# Shaping a minibinder for a bacterial pyridoxamine 5'-phosphate oxidase domain protein

The target is a bacterial protein annotated as containing a pyridoxamine 5'-phosphate oxidase N-terminal domain.

Target sequence: MHNLVDQARQIVEENRYMTIATAAPDGKPWISPVFFAYDSDYNLFWVSNKNSLHSKLIRQNPRAAIVIFDSKAGEGEGDAVYFDTLVHELEDLDEIRAAMKVLGKRVTKDEFRVKSVEEVTKAAAWRIYKAMPQVVSKLTTGEYINGQYVDKRVEISLN

Its site combines strand residues, including Y17, V47, N49 and W126, with a stretch of helices and loops running from E111 to A125. The binder is a helical miniprotein of 71 residues.

Starting binder: SELVREILRAVLVDSGSLDFDEQLDQVRQQAQARGLSAGEAERLAQAYESLLADSPDGFDIYKRMKAELSQ

Predicted structure:
Amino acid sequence: MHNLVDQARQIVEENRYMTIATAAPDGKPWISPVFFAYDSDYNLFWVSNKNSLHSKLIRQNPRAAIVIFDSKAGEGEGDAVYFDTLVHELEDLDEIRAAMKVLGKRVTKDEFRVKSVEEVTKAAAWRIYKAMPQVVSKLTTGEYINGQYVDKRVEISLN
Amino acid sequence: SELVREILRAVLVDSGSLDFDEQLDQVRQQAQARGLSAGEAERLAQAYESLLADSPDGFDIYKRMKAELSQ
């Protein structure tokens, strides 16, 4: 368990993009890779156009599944962290300012930073989104169940 | 194209408005001022909107365009 948590933290730290799964009211899935940052509670943050399909879907249903994994891992070495989340578009200025600091630590080139709250509020196209983890799972060594090899996800706490 | 670059420079650099609806209106206005039809101007505005909304790096694309057009 402790080793799984350390591995999960490393996956979150070492990967710059995550993949967000959202769904339409009729169940049609939608998948969106986004650059992300995280805070000490492992809330996940990103910037998206408020009119993107995933942003519209989140507004209708704030539940989103998220995966973080290293797509360059060798065969047999695949690993991943999974999040069941509730997502909020940030509107409160204090929350926005705090999220700007979190995002700014992960962005390496200054030209890509959110420079002011005005860029991500009100009439601007862009918004900051915050995914709050409800359940976090780590991929681990699989098991044989009825003669079939099955990969396993184990619930963990990143805090 | 050079025409599209001139339109986007006018919208993103010269005006510099952060208001997205105003940006779309300015794309339409600047396109028509440069000889595009109303239909062509609307298609350009929709392409601008889609580029920024549908790209996984939309915010980064936006910031890069502003920086490059400012030089």

All structures and outcomes here are computed, and none is measured in an experiment. Each candidate is made from the working design, the best so far, and compared with it.

## Contacts around the target's A123 and W126

What does F20->W do in the binder's second helix? It is predicted to be beneficial, and W20 enters the working design. Like phenylalanine, tryptophan rests on the target's A125 and makes a backbone hydrogen bond with A123. Elsewhere, the backbone of binder L52 gains a hydrogen bond to target N49, so the larger ring may subtly adjust how the binder sits.

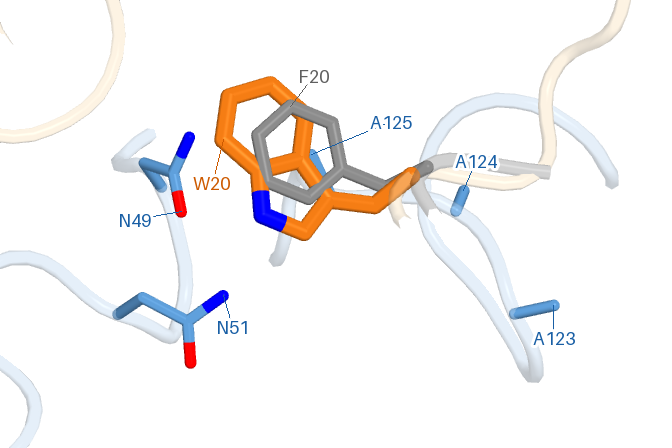
F20->W near target A123 and A125, with the old side chain gray, the new one orange and target residues blue. The close-ups each come from a single predicted structure, whose polar contacts are dashed; the text goes by what most predictions agree on, which may be fewer bonds.

How does L52->E fare in the binder's third helix? The prediction is strongly deleterious. Leucine lies against the target's W126, while the glutamate candidate has no reliable placement on the target. A charge is plausibly a poor substitute for a hydrophobic contact with that ring.

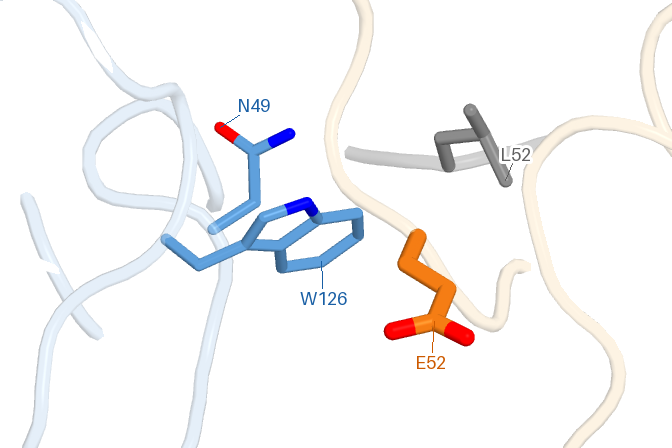
L52->E, overlaid on the earlier design's pose, with target N49 and W126.

And L52->H? This too is predicted to be strongly deleterious. The binder's position becomes uncertain, so no new contacts can be read. Histidine's flat, polar ring may be unable to reproduce leucine's fit against target W126.

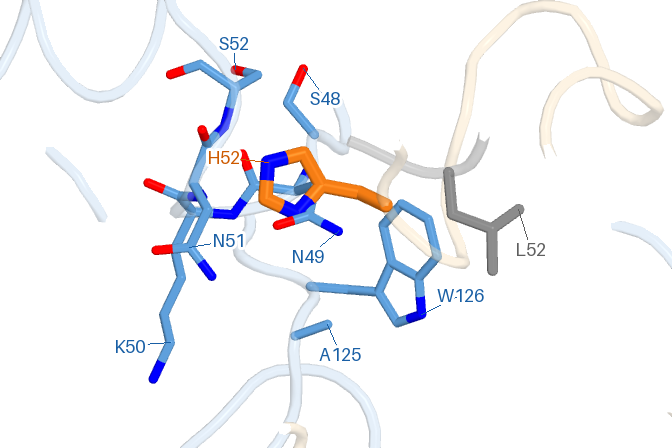
L52->H, overlaid on the earlier design's pose, near target N49 and W126.

What happens with L18->Q, in a binder loop? The mutation is predicted to be deleterious. Leucine leans on the target's E118 and E119, whereas glutamine touches A124 and forms a backbone hydrogen bond with A125. Binder R64 gains a salt bridge to target E111, but the backbone bonds from binder W20 to A123 and L52 to N49 disappear. The rearrangement seems to cost more than it brings.

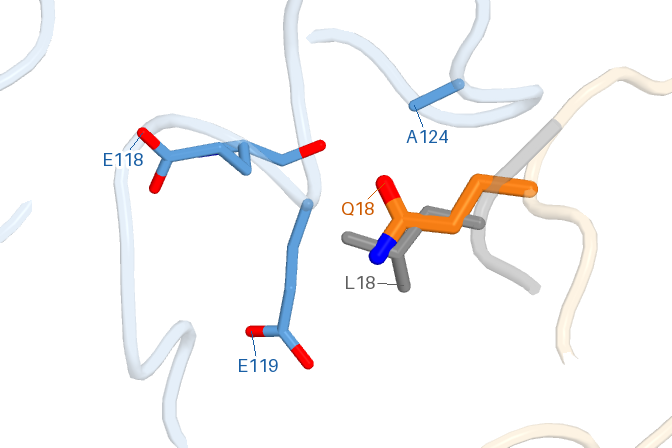
L18->Q with target E118, E119 and A124.

## The side facing the target's Y17 and F112

What about D57->L, in the loop before the binder's fourth helix? A beneficial effect is predicted, and L57 is carried forward. Aspartate hydrogen-bonds to target Y17 in the starting model but only grazes it in the working design. Leucine settles against that tyrosine, probably offering its ring a better nonpolar partner. Binder P56 also reaches target S32, while binder A53 and F59 lose their packing with N49 and R113, respectively.

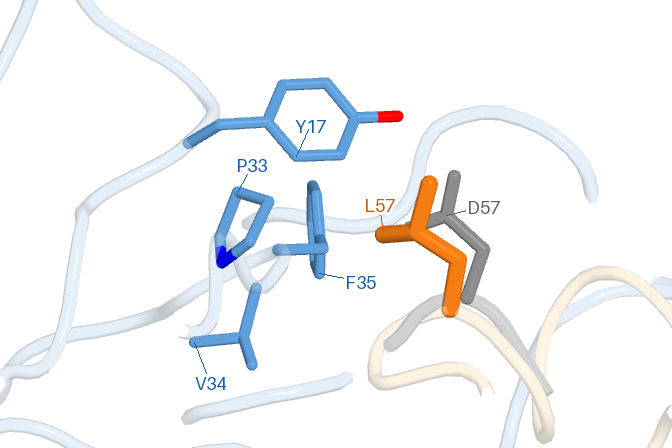
D57->L with target Y17, P33 and F35.

How does the binder's fourth helix take D60->F? The candidate is predicted to be neutral and is not kept. Phenylalanine retains aspartate's contact with target F112 and adds one with F35. The extra aromatic packing looks sensible but yields no clear gain.

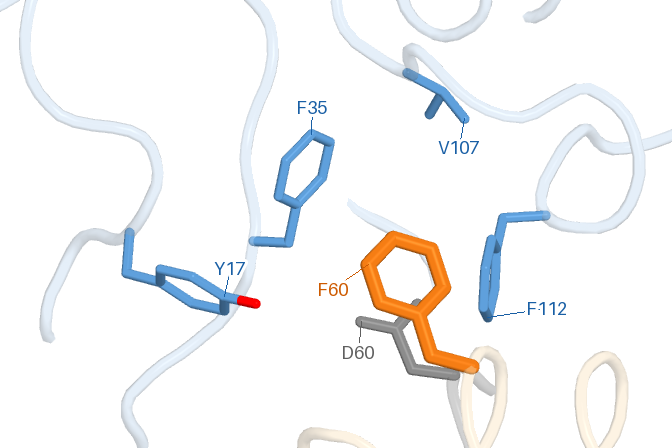
D60->F with target F35 and F112.

What does A67->K do further along that helix? It also comes out neutral in the prediction, so alanine stays. Both side chains touch target E111, and lysine adds a salt bridge to it. Such pairs often contribute little when water competes for the charges, which may apply here.

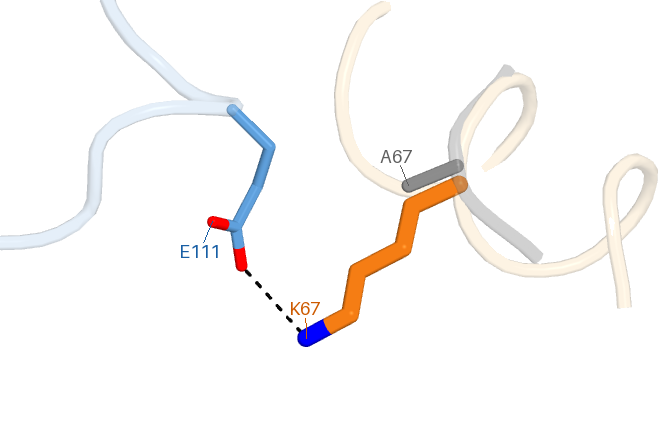
A67->K with target E111.

## Around the target's E119 and N49

Back in the binder's earlier loop, what comes of L18->Y? The predicted effect is deleterious. Tyrosine meets target E118 and E119 just as leucine does, and binder F59 gains contact with E119. These contacts do not explain the decline.

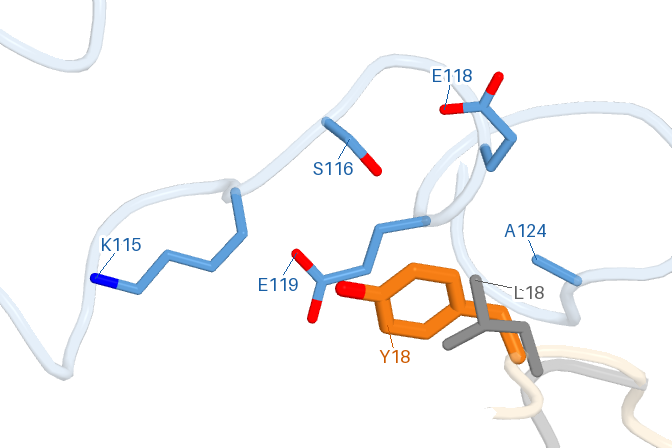
L18->Y with target E118 and E119.

How does the isomer swap L52->I turn out? It is predicted to be strongly deleterious. Isoleucine still touches target W126, but its backbone hydrogen bond to N49 is gone, even as binder A53 regains contact with N49. Branching close to the backbone may alter the local fit. Hydrophobicity alone does not appear to be enough.

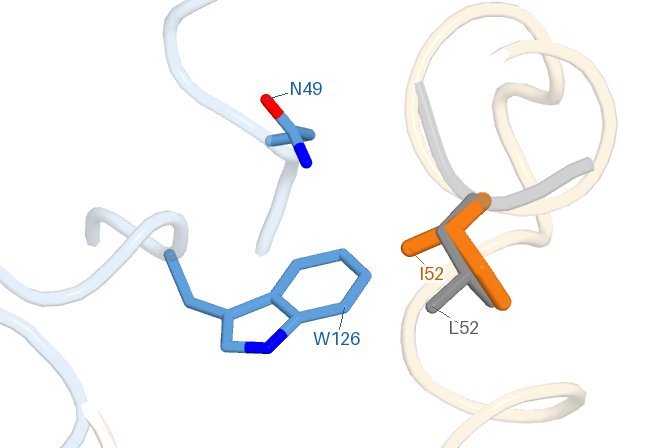
L52->I with target N49 and W126.

What follows from K63->F in the binder's fourth helix? A strongly deleterious result is predicted. Lysine lies along target E111 and F112, hydrogen-bonds to the backbone of R113 and forms a salt bridge with E119. Phenylalanine can supply neither polar interaction, which likely explains why this candidate finds no dependable binding position.

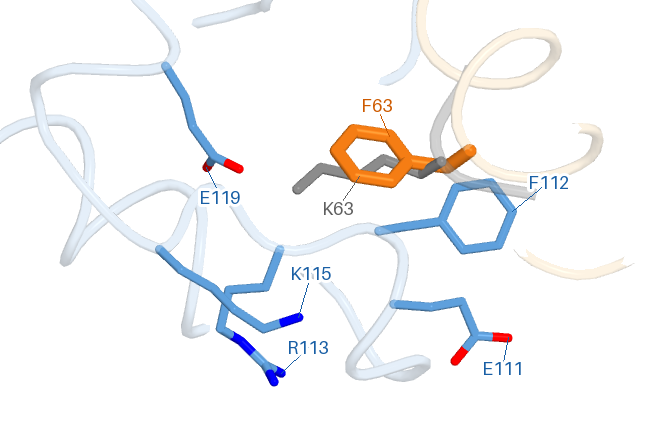
K63->F with target E111, F112, R113 and E119.

What is the effect of L52->Y? The model predicts a strongly deleterious one. Tyrosine preserves both the contact with target W126 and the backbone hydrogen bond to N49, so the contacts leave this large drop unexplained.

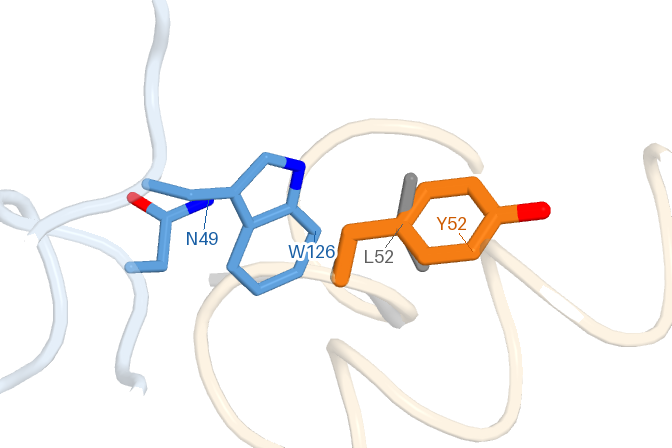
L52->Y with target N49 and W126.

How about D19->S, in the binder loop beside L18? This mutation is predicted to be strongly deleterious. Aspartate sits against target A123, which serine only brushes. Binder L18 also lets go of E118 and E119, and W20 loses its backbone bond with A123. Aspartate may therefore help hold the whole segment in place.

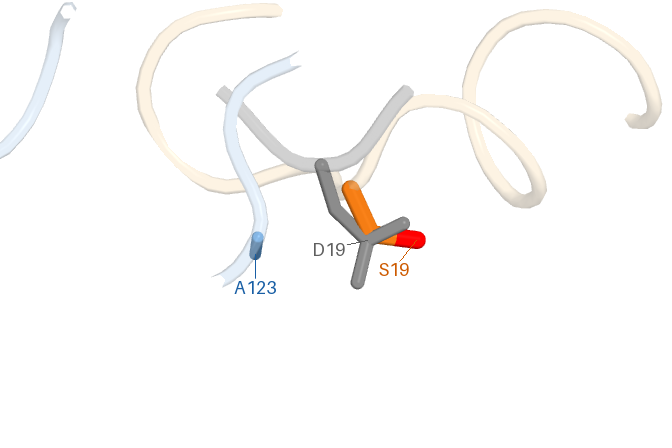
D19->S with target A123.

Where does K63->R lead? Although it conserves the charge, it is predicted to be deleterious. Arginine keeps the target F112 contact and E119 salt bridge, but hydrogen-bonds to the backbone of E111 instead of R113. It also presses against the target's positively charged K115, and repulsion there may contribute to the setback.

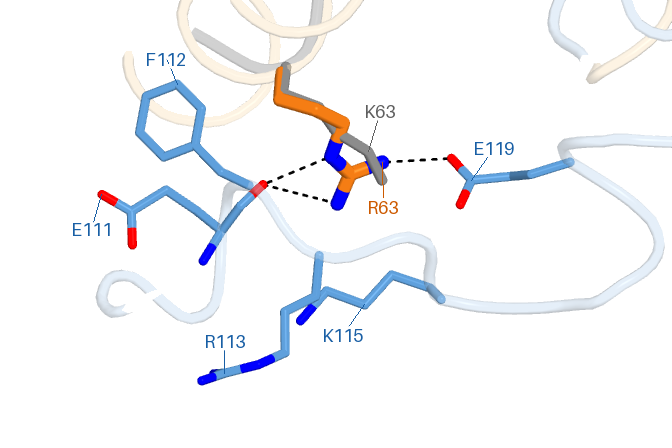
K63->R with target E111, R113, K115 and E119.

What does L52->F bring? The prediction is deleterious, though less severely than for tyrosine. Phenylalanine also keeps leucine's contact with target W126 and backbone bond to N49. The contacts cannot separate these residues, but the space may suit leucine's shape better than a ring, especially one bearing polar atoms.

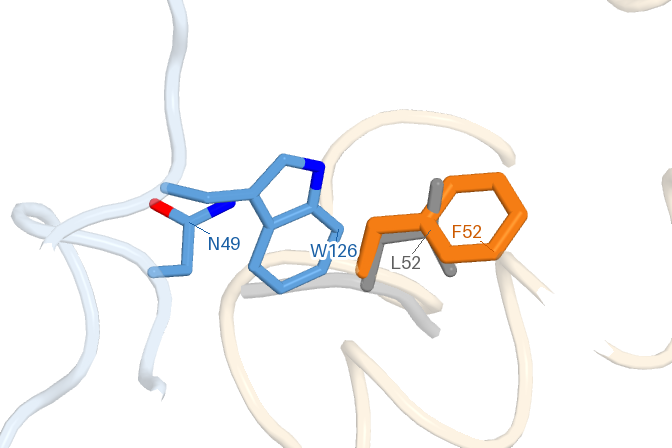
L52->F with target N49 and W126.

How does the binder's loop respond to D19->P? The change is predicted to be strongly deleterious. Where aspartate rests on target A123, the proline candidate cannot be placed with confidence. Proline restricts the backbone and, like serine, lacks the carboxylate, so both may disturb a loop shape that aspartate supports.

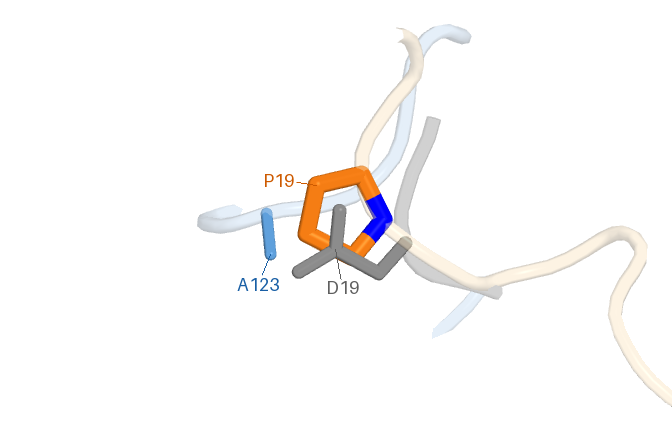
D19->P with target A123.

What about A53->T in the binder's third helix? It is predicted to be beneficial, and T53 joins the working design. Alanine only skims the target's N49, N51 and S52. Threonine fits against both asparagines and hydrogen-bonds to N49, suggesting that a little more bulk and a hydroxyl suit this polar patch.

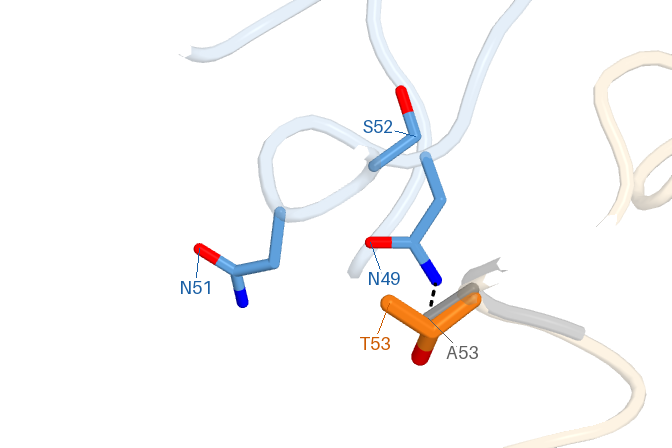
A53->T with target N49, N51 and S52.

With that threonine next door, how does L52->A fare? The outcome is predicted to be strongly deleterious, and leucine stays. Alanine still touches target W126, but hydrogen bonds to N49 vanish from both its own backbone and binder T53. Leucine's bulk may help set this helix against the target.

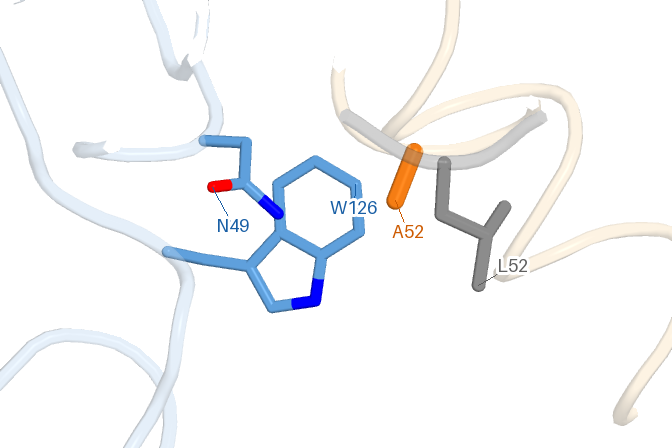
L52->A with target N49 and W126.

## What the target asks of a binder

The best design carries F20->W + D57->L + A53->T. It is predicted to be far better than the starting binder, and its interface is modelled with confidence.

Final binder: SELVREILRAVLVDSGSLDWDEQLDQVRQQAQARGLSAGEAERLAQAYESLLTDSPLGFDIYKRMKAELSQ

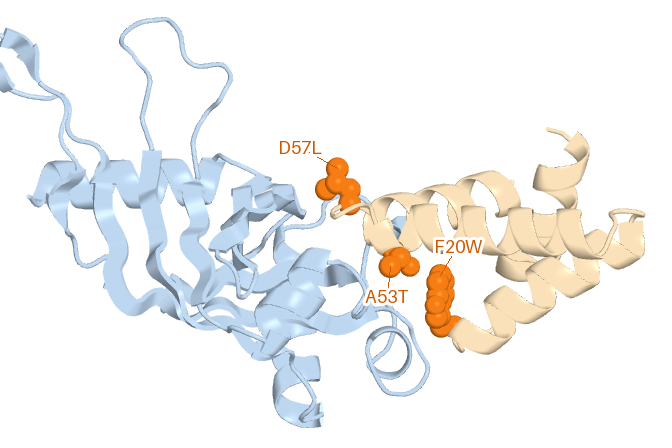
The whole final complex, with the target pale blue, the binder pale orange and side chains that differ from the start as orange spheres.

The predictions favor a hydrophobic center, with binder L52, F59 and Y62 gathered on target W126, although F59 and Y62 are not varied here. Position 52 calls specifically for leucine, since the charged, aromatic, smaller and isomeric replacements all fare worse. Binder position 63 favors lysine, which reaches the target's R113 backbone and E119 without arginine's close approach to K115.

Around that center, the models prefer binder L18 against target E118 and E119, D19 against A123, and a large aromatic W20 over A125. They also favor a small hydrogen-bonding side chain, T53, facing target N49, and a nonpolar one, L57, on target Y17.

The predictions argue against replacing binder L18, D19, L52 or K63, even with close chemical relatives, and against disturbing the backbone hydrogen bonds to target N49 and A123. An added ring at binder position 60 or salt bridge at 67 offers no clear predicted benefit, so a new contact is not in itself an improvement.